Nanobody changes against a DUF493 domain-containing protein from Cytophagales

The surface covered by the binder joins two helices, a strand region and the target's C-terminal tail. Arg7, Tyr8 and Phe11 lie on one helix; Tyr77, Gln81 and His82 lie on another. Ile30, Pro32 and Tyr58 come from strands, and Glu84 to Leu89 form a mostly nonpolar loop. The binder is a nanobody, numbered sequentially along the chain shown, that reaches this surface with its three CDR loops.

Every structure here is modelled, and every effect on binding is computed, not measured at the bench.

Target: MAERENRYASFREKLEIEYTWPSAYTFKFIVPQGNEEKVRELFPESEVLEKKSSKGNYTSLTARVMAESSDAIIEVYVRAQHIEGLIAL

Starting nanobody, the first incumbent: QVQLQESGGGLVQSGGSLRLSCAASRNIDSLNNLGWYRQAPGNQRELVASIFLRDIPYYVDSVKGRFTISRDIAENTVYLQMNSLNPEDTAVYYCKGNILRDGEYYEYWGKGTQVTVSS

Predicted starting complex, target first:
Amino acid sequence: MAERENRYASFREKLEIEYTWPSAYTFKFIVPQGNEEKVRELFPESEVLEKKSSKGNYTSLTARVMAESSDAIIEVYVRAQHIEGLIAL
Amino acid sequence: QVQLQESGGGLVQSGGSLRLSCAASRNIDSLNNLGWYRQAPGNQRELVASIFLRDIPYYVDSVKGRFTISRDIAENTVYLQMNSLNPEDTAVYYCKGNILRDGEYYEYWGKGTQVTVSS
């Protein structure tokens, strides 16, 4: 808890400056081909828009969610970091 | 097109510290998901630490509280500070970065640096 707060304090502060909660927040992730389902699992109740690269070696996934807090946003990124090859935009 | 070169490995006693460096041939601000992986003999390469969105660090449970990942844009370098090392941390450590360029995804790895922790 305290360790997580320290590591994300800068990002949390940026989110609090930019947003008033609840608010729509857009996640954009890039994954290698084959890891799309792992990203979809982060958003079980939201539409996830997918676009493959021209050579098909990666997929861009976009999810717009109604977020209740900065911590809700951070939790998604914490979970996403376990996905091999994932890039957060 | 991107070259990553690790340094700072070596032999250290249990409880000791090392700082690994990864120098990039391209501005690291253009690299996404900068991170460190490690591979012990007989094991698969595993993620150790990474940085999302330039600000969001991730660590596997076995290194949380002991390792710190950071970057220095001016020196074009990614660091891994490793404290309270134990023999289970012995491995070859690799630096990794990704680039999205011209609609394509590129992945780059360093050649690795050996870390050996003696009891």
């Amino acid at each position: 808890m305290a360790e997580r707060e320290n590591r994300y304090a800068s990002f949390r502060e940026k989110l609090e400056i930019e947003y008033t909660w609840p608010s729509a927040y857009t996640f954009k992730f890039i994954v290698p081909q084959g890891n799309e389902e792992k990203v979809r699992e982060l958003f079980p109740e939201s539409e996830v828009l997918e676009k493959k690269s021209s050579k098909g070696n990666y997929t861009s996934l976009t999810a717009r969610v109604m977020a209740e807090s900065s911590d809700a946003i951070i939790e998604v990124y914490v979970r996403a970091q376990h996905i091999e090859g994932l890039i957060a935009l | 097109q991107v070259q990553l070169q690790e340094s700072g490995g070596g032999l250290v006693q249990s409880g000791g510290s090392l700082r690994l460096s990864c120098a990039a041939s391209r501005n690291i601000d253009s690299l996404n998901n900068l991170g460190w992986y490690r591979q012990a003999p007989g094991n698969q390469r595993e993620l150790v630490a990474s940085i999302f969105l330039r600000d969001i660090p991730y660590y596997v449970d076995s290194v949380k509280g002991r390792f710190t990942i950071s970057r220095d844009i001016a020196e074009n370098t990614v660091y891994l500070q490793m404290n309270s090392l134990n023999p289970e941390d012995t491995a070859v450590y690799y630096c990794k970065g990704n680039i999205l360029r011209d609609g394509e995804y590129y992945e780059y790895w360093g050649k690795g640096t050996q870390v050996t922790v003696s009891s």

Each mutant is compared with the incumbent of the moment. Its changes are carried forward only if it takes over that role.

1. The change is F52E, in CDR2. The binder's Phe52 packs against target Gln81, Leu86 and Ala88. The mutant is predicted to bind worse, and the incumbent stays. Glu52 has no reliably modelled position. A likely reason is that a charged side chain is a poor substitute for an aromatic ring beside Leu86 and Ala88.

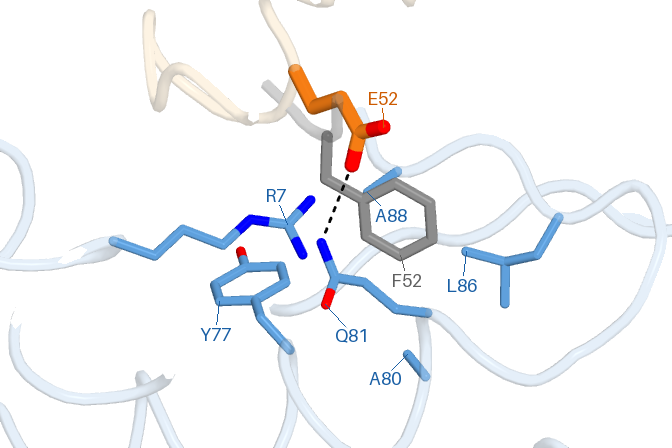
Close-up of F52E, with the old side chain gray, the new one orange, and target residues including Gln81, Leu86 and Ala88 blue. Here and below, any dashes link polar atoms that lie close in one sampled model; only those that persist from model to model count as bonds in the text.

2. Three CDR3 changes come together: L100Y, E104H and Y105H. Binder Leu100 packs on target Ile30 and Tyr58; Glu104 hydrogen-bonds to Ser54; Tyr105 packs on Pro32, Tyr58 and Ile87 and bonds to the Gly85 backbone. The set is predicted to be roughly neutral and is not kept. The pose shifts: Tyr100 keeps only Ile30, His104 hardly meets Ser54, and His105 holds Tyr58 and Ile87. Binder Arg54 now reaches target Phe11 and Tyr25, which may offset the losses.

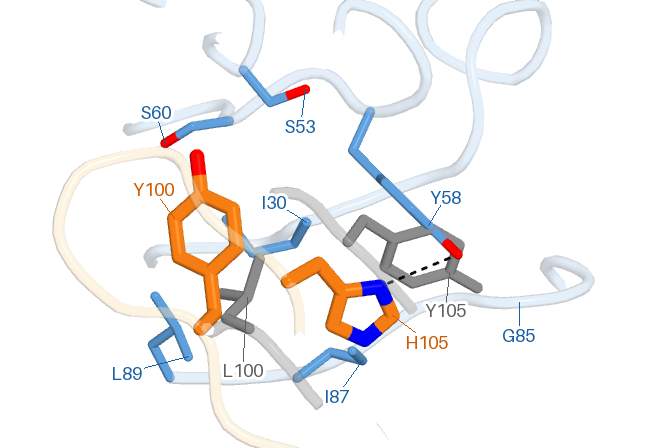
Close-up of Y105H and L100Y with target residues including Ile30, Tyr58, Gly85 and Ile87.

3. The change is I99Q, in CDR3, where binder Ile99 makes no lasting contact with the target. It is computed to be highly favorable, and this mutant becomes the incumbent. Gln99 makes no lasting contact either. Nearby, Leu100 adds packing on target Ile87, and Glu104 hydrogen-bonds to Asn57. The benefit may therefore be indirect, though the contacts don't settle it.

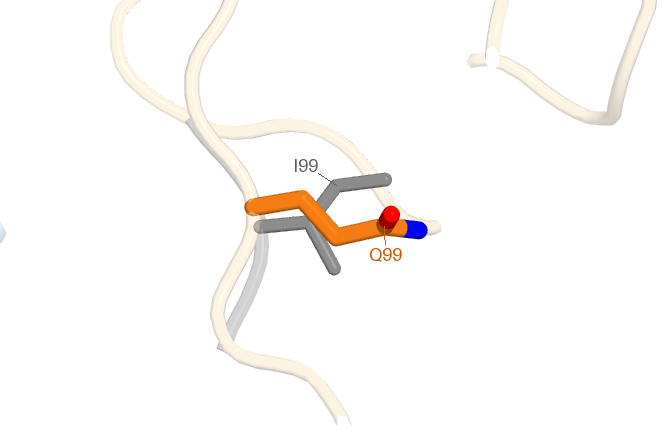
Close-up of I99Q, where no target residue is close enough to be drawn.

4. The changes are R54Y and P57T in CDR2 and N98L in CDR3. Binder Arg54 has no steady partner, the Pro57 backbone hydrogen-bonds to target Arg7, and Asn98 only grazes Ile87. Predicted affinity falls, and all three are dropped. Yet Tyr54 packs on Phe11, Leu98 packs on Gly85 and Ile87, and the Thr57 backbone bonds to Gln81. Binder Phe52 loses packing on Ala80 and Leu86, one possible cost; the changes can't be judged separately.

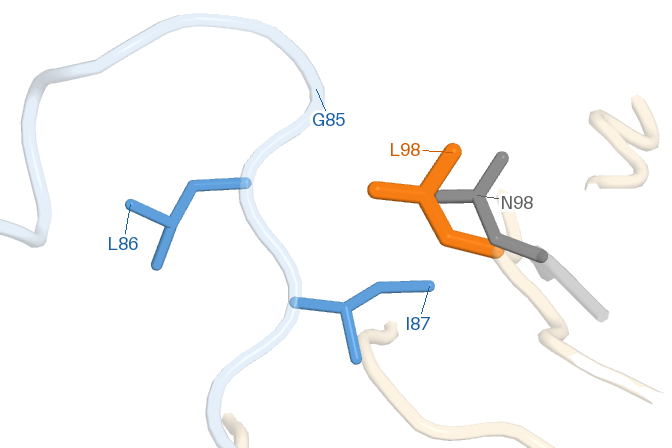
Close-up of N98L with target residues Gly85, Leu86 and Ile87.

5. The changes are Y58V in CDR2 and N98L and L100Y in CDR3. Binder Tyr58 packs on target Gln81 and His82 and hydrogen-bonds to His82; Asn98 grazes Ile87; Leu100 packs on Ile30, Tyr58 and Ile87. The trio is predicted to bind better and is carried forward as the new incumbent. Val58 keeps only Gln81, but Leu98 covers Gly85 and Ile87, and Tyr100 adds Leu89. Larger nonpolar and aromatic contacts in CDR3 probably help, though no single change can take the credit.

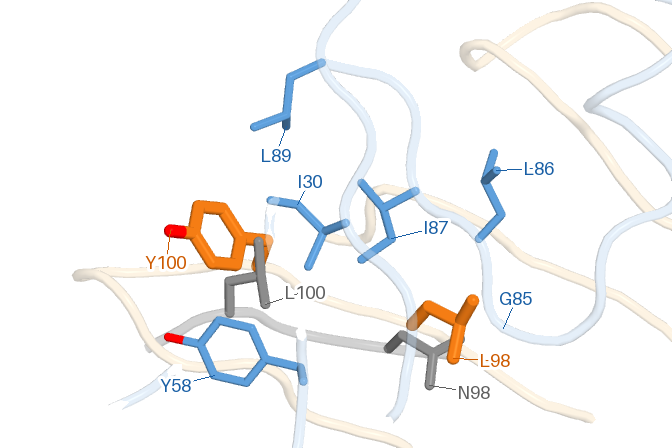
Close-up of L100Y and N98L with target residues including Ile30, Tyr58, Ile87 and Leu89.

6. R54Y returns alone, at a CDR2 position where binder Arg54 still lacks a steady partner. It is predicted to be deleterious, so Arg54 stays. Tyr54 does gain packing on target Phe11, a sensible pairing of aromatic rings, so the contacts don't explain the loss.

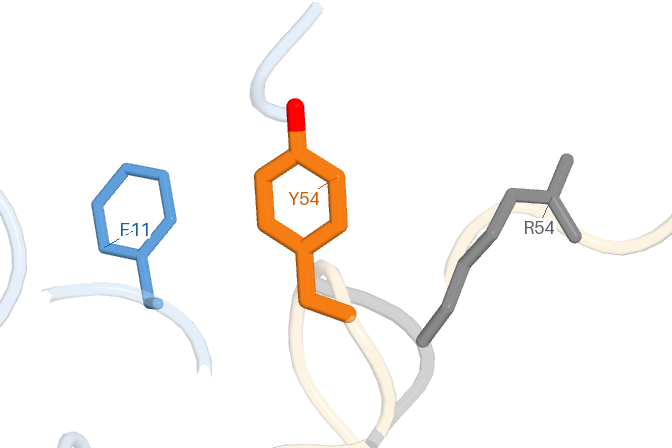
Close-up of R54Y with target residue Phe11.

7. The changes are N32W in CDR1, L53P in CDR2 and Y100W in CDR3. Binder Asn32 packs on target Ile87, Leu53 on Tyr77, and Tyr100 on Ile30, Tyr58, Ile87 and Leu89. The mutant is predicted to bind far worse and is rejected. Trp32 spreads over Ile87, Ala88 and Leu89, and Pro53 meets Ile87 and Ala88, but the pose shifts and Trp100 keeps only Ile30. Binder Tyr37 and Lys96 also lose target Glu84, and those missing polar and charged contacts may contribute.

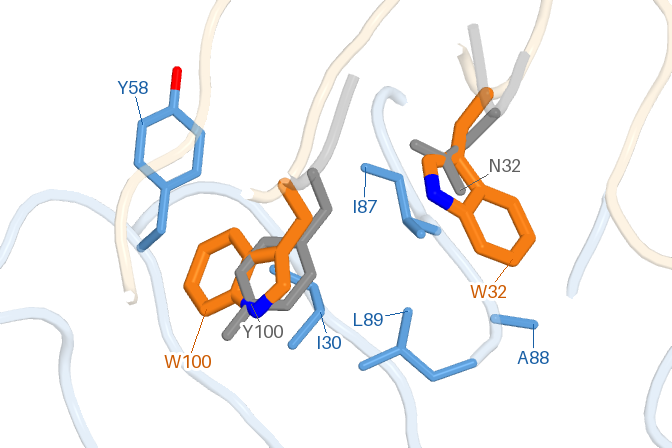
Close-up of Y100W and N32W with target residues including Ile30, Tyr58, Ile87 and Leu89.

8. The changes are F52L and Y59D in CDR2 and L98A and G103L in CDR3. Binder Phe52 packs on target Tyr77, Ala80, Gln81, Leu86 and Ala88; Tyr59 has no steady contact; Leu98 covers Gly85 and Ile87; the Gly103 backbone hydrogen-bonds to Tyr58. Together they are computed to be strongly unfavorable, and none is kept. Asp59 forms a salt bridge with Arg7, but Leu52 keeps only Tyr77 and Gln81, Ala98 keeps only Ile87, and Leu103 merely grazes Ser53 and Ser54. Reduced nonpolar packing by the smaller Ala98 is one likely cost.

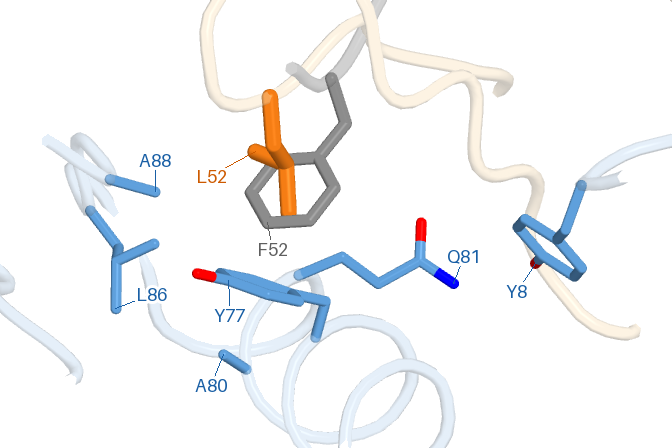
Close-up of F52L with target residues including Tyr77, Gln81, Leu86 and Ala88.

9. The changes are F52T and V58I in CDR2 and Y100H and Y105H in CDR3. Binder Phe52 and Tyr100 have the broad contacts already described, Val58 packs on target Gln81, and Tyr105 packs on Ile30, Pro32, Tyr58 and Ile87 while bonding to the Gly85 backbone. Predicted affinity drops steeply, and the incumbent stands. The binder settles in a different pose: Thr52 meets Ala88 and Leu89, Ile58 keeps Gln81, His100 holds Ile30 and Leu89, and His105 only Tyr58. The more polar histidines may suit this nonpolar patch less well than tyrosine.

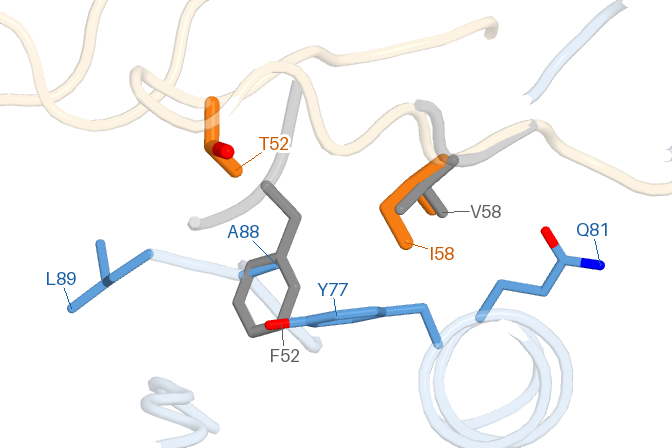
Close-up of F52T and V58I, the old binder laid onto the new pose, with target residues Tyr77, Gln81, Ala88 and Leu89.

10. The changes are F52Y and I56L in CDR2 and L98F and G103Q in CDR3. Binder Ile56 packs on target Tyr8; Phe52, Leu98 and Gly103 have the contacts given above. This mutant, too, is predicted to bind much worse, and its changes are discarded. Tyr52 keeps Gln81, Leu86 and Ala88, Leu56 reaches Tyr8, Phe11 and Tyr77, Phe98 moves onto Ile30, Tyr58 and Ile87, and the Gln103 backbone bonds with Ser54. The pose shifts and Tyr37 loses Glu84; the extra bulk of Phe98 may be partly responsible.

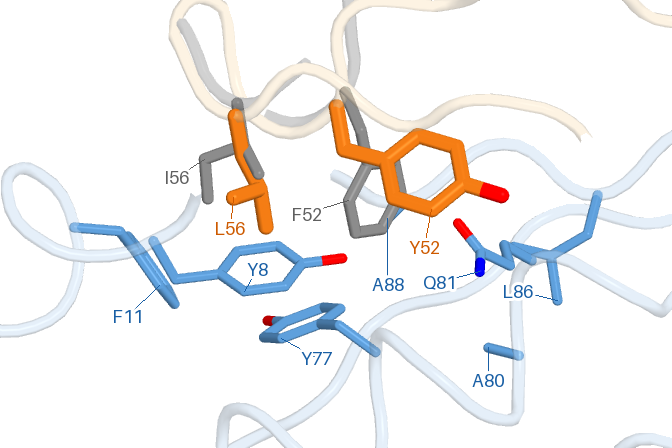
Close-up of F52Y and I56L, the old binder laid onto the new pose, with target residues including Tyr8, Phe11, Tyr77 and Gln81.

11. P57T is tested alone in CDR2, where binder Pro57 packs on target Arg7 and its backbone hydrogen-bonds to the same residue. The change is predicted to be severely deleterious, and Pro57 remains. The Thr57 backbone bonds to Tyr8 instead, and binder Tyr37 loses its contacts with Glu84. Losing polar contacts at both Arg7 and Glu84 is a plausible reason.

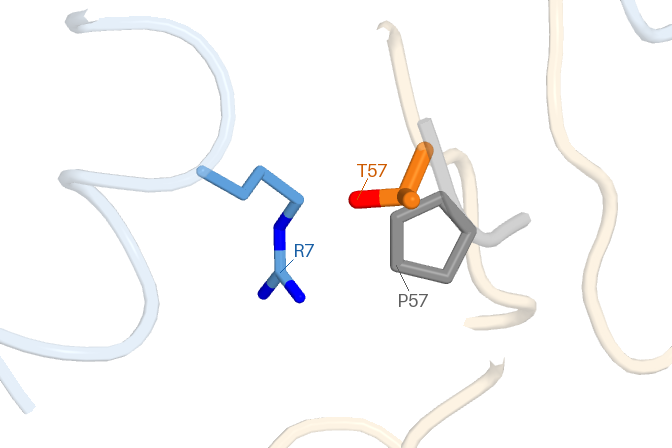
Close-up of P57T with target residue Arg7.

12. Four CDR2 changes are combined: F52G, R54Y, P57T and V58Y. Binder Phe52 has its broad nonpolar contacts, Arg54 has no steady one, Pro57 meets target Arg7, and Val58 meets Gln81. The combination is predicted to bind better, and all four changes enter the new incumbent. Gly52 hardly touches Gln81, but Tyr54 packs on Phe11 and Tyr77, Thr57 bonds to Arg7 through its side chain and to Tyr8 through its backbone, and Tyr58 packs on Gln81 and His82. Binder Asn33 and Ser50 now hydrogen-bond to Gln81, which may help repay the lost Phe52 packing. R54Y and P57T each looked unfavorable alone in the previous incumbent, so their effect appears to depend on context.

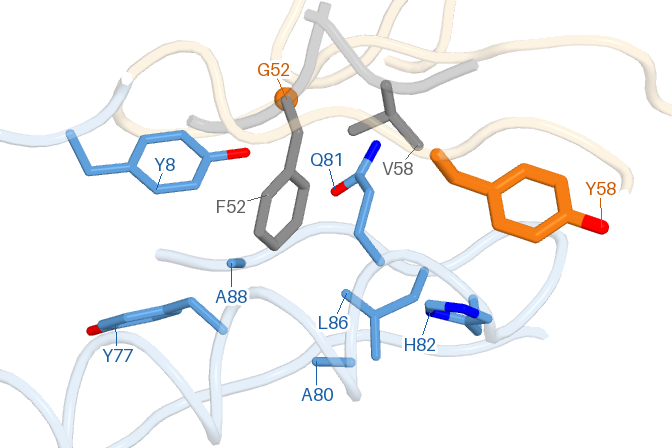
Close-up of F52G and V58Y with target residues including Tyr77, Gln81, His82 and Leu86.

13. The changes are I51T and Y58W in CDR2 and L98I and Y100N in CDR3. Binder Ile51 barely meets target Gln81, Tyr58 packs on Gln81 and His82, Leu98 on Gly85 and Ile87, and Tyr100 on Ile30, Tyr58, Ile87 and Leu89. The set is computed to be very unfavorable, and the incumbent holds. The pose shifts; Thr51 and Asn100 have no steady contact, Trp58 keeps Gln81 but loses His82, and Ile98 meets Ile30 and Ile87. Loss of the aromatic contacts at position 100 is a likely contributor.

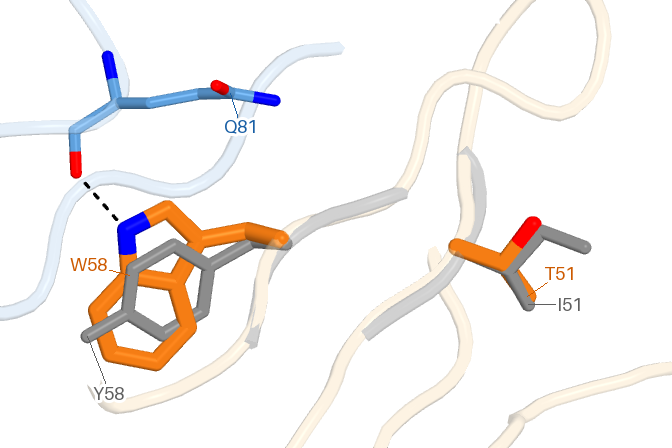
Close-up of Y58W and I51T, the old binder laid onto the new pose, with target residue Gln81.

14. I51D changes one CDR2 residue, Ile51, which only brushes target Gln81. Predicted affinity falls dramatically, and Ile51 is retained. Asp51 makes no steady contact, while binder Asn33 loses its hydrogen bond to Gln81 and Tyr37 loses Glu84. A new negative charge without a partner on the target may disturb the surrounding contacts.

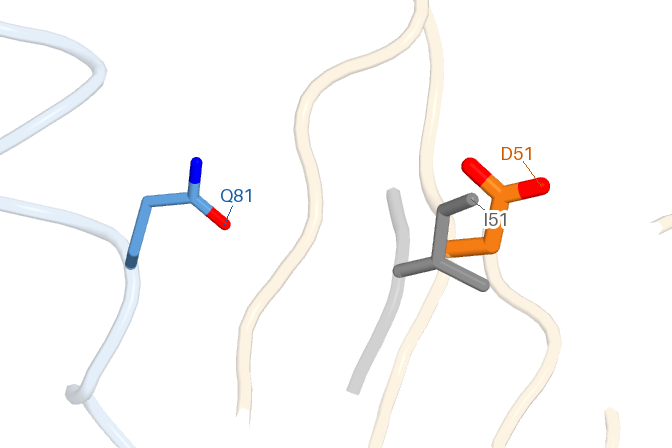
Close-up of I51D with target residue Gln81.

15. E104T replaces a CDR3 glutamate that lightly touches target Tyr58. The mutant is predicted to bind worse, so Glu104 stays. Thr104 touches Tyr58 just as lightly, and binder Thr57 even gains packing on Arg7. The contacts give no clear reason for the loss.

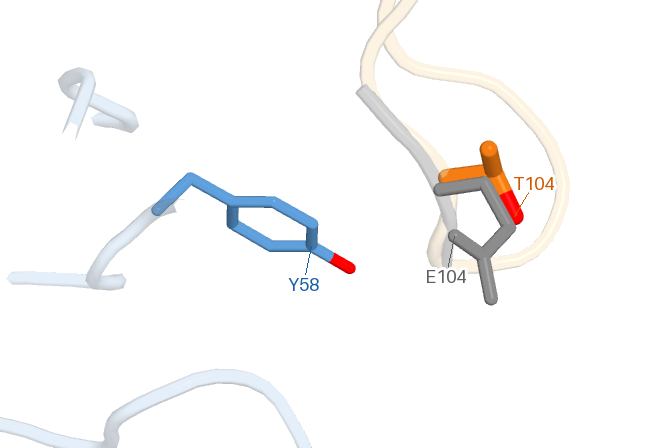
Close-up of E104T with target residue Tyr58.

16. Y100N, alone in CDR3, replaces the tyrosine that packs on target Ile30, Tyr58, Ile87 and Leu89. It is computed to be strongly unfavorable and is not adopted. Asn100 packs only on Ile30, and binder Asn33 and Ser50 lose their hydrogen bonds to Gln81. A small polar side chain probably can't replace the aromatic ring on this nonpolar patch.

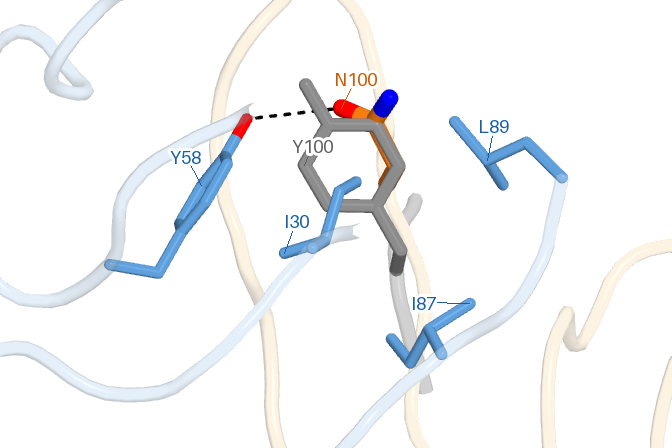
Close-up of Y100N with target residues Ile30, Tyr58, Ile87 and Leu89.

17. The changes are S50Y and Y54L in CDR2 and Y100F in CDR3. Binder Ser50 hydrogen-bonds to target Gln81, Tyr54 packs on Phe11 and Tyr77, and Tyr100 has its four partners. The trio is predicted to be highly deleterious, and the incumbent is unchanged. Tyr50 packs on Gln81 and bonds to its backbone, Leu54 keeps only Phe11, and Phe100 loses Ile87. Asn33 also loses Gln81. Replacing aromatic Tyr54 with leucine may weaken packing there, but the three effects are not separated.

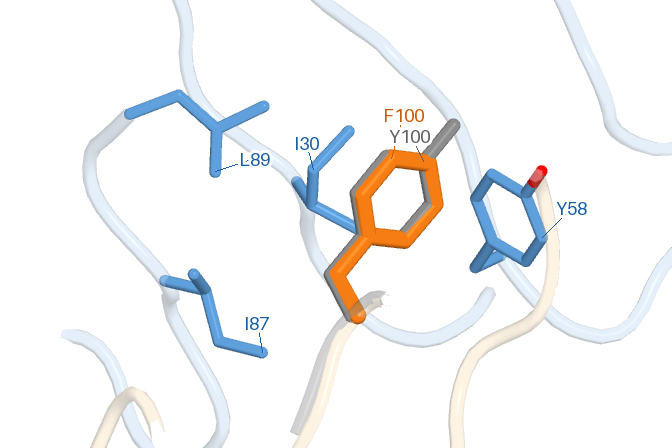
Close-up of Y100F with target residues Ile30, Tyr58, Ile87 and Leu89.

18. The changes are G52M, Y54G and T57V in CDR2 and Y100W in CDR3. Binder Gly52 barely meets target Gln81, Tyr54 packs on Phe11 and Tyr77, Thr57 bonds to Arg7 and Tyr8, and Tyr100 has its four partners. Predicted binding is far worse, and the changes go no further. Met52 packs on Tyr77 and Gln81, but Gly54 has no steady contact, Val57 only packs on Arg7, and Trp100 loses Tyr58. Glycine has no side chain to replace the Tyr54 ring, a probable part of the cost.

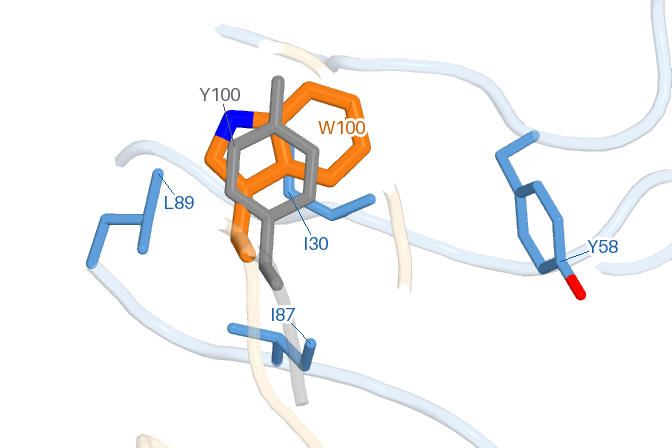
Close-up of Y100W with target residues Ile30, Tyr58, Ile87 and Leu89.

19. The changes are N32L in CDR1 and S50G and L53I in CDR2. Binder Asn32 packs on target Ile87, Ser50 hydrogen-bonds to Gln81, and Leu53 packs on Tyr77 and Ala88. Predicted affinity again falls sharply, and the incumbent remains. None of the three new residues is placed reliably, so their contacts can't explain the result. Gly50 does lack the side chain that bonded to Gln81, which may matter.

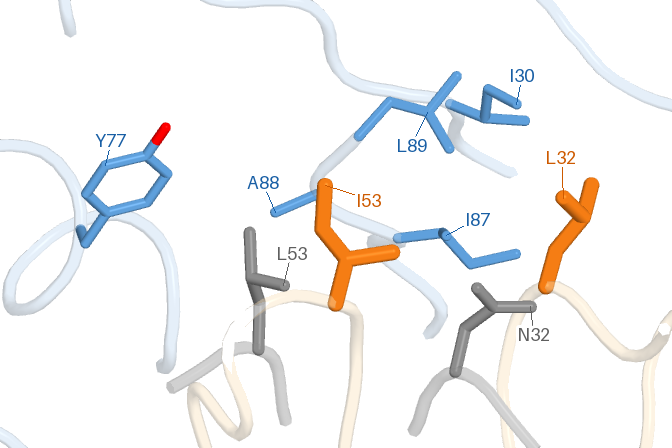
Close-up of L53I and N32L with target residues including Ile30, Tyr77, Ile87 and Ala88.

The best design overall is therefore the mutant from paragraph 12. Relative to the start it carries F52G, R54Y, P57T, N98L, I99Q and L100Y, with position 58 back to tyrosine. It is predicted to bind far better than the start, with a confidently modelled interface.

Final nanobody: QVQLQESGGGLVQSGGSLRLSCAASRNIDSLNNLGWYRQAPGNQRELVASIGLYDITYYVDSVKGRFTISRDIAENTVYLQMNSLNPEDTAVYYCKGLQYRDGEYYEYWGKGTQVTVSS

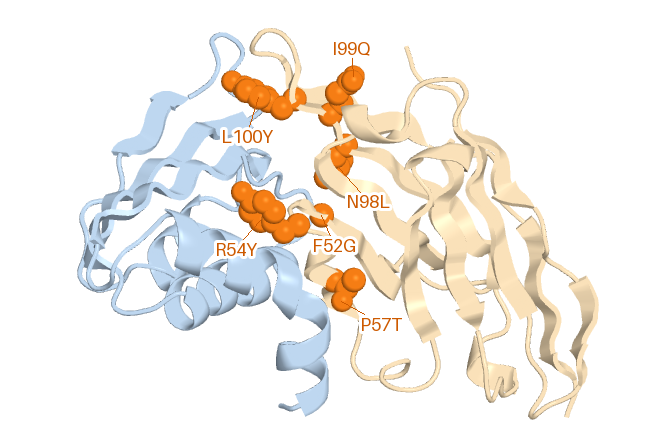
The whole final complex, with the target pale blue, the binder pale orange, and side chains that differ from the start shown as orange spheres.

What this target wants from a binder, as far as the predictions go, is an aromatic and nonpolar CDR3 beside a CDR2 that combines packing with hydrogen bonds. At position 100, tyrosine is favored over Ile30, Tyr58, Ile87 and Leu89. Asparagine alone is strongly disfavored there; histidine, phenylalanine and tryptophan appear only in losing combinations. Leucine at 98 suits Gly85 and Ile87, while alanine, phenylalanine and isoleucine fare badly in mixed sets. Tyr105 is worth keeping for its packing and its bond to Gly85, although histidine was roughly neutral in one combination. Glutamine at 99 has the clearest single benefit, without a contact that explains it.

In CDR2, the predictions favor Tyr54 against Phe11 and Tyr77, Thr57 near Arg7, and Tyr58 against Gln81 and His82, but as a set with Gly52, not as independent improvements. Ser50 and Asn33 offer polar partners to Gln81, and Leu53 packs on Tyr77 and Ala88. Charge is best avoided at positions 51 and 52, where aspartate and glutamate each lose alone. Glu104 is best left in place, for reasons the contacts don't show. The broader lesson is to retest changes in context: a new contact does not guarantee a predicted gain, and a change that loses alone may belong to a better combination.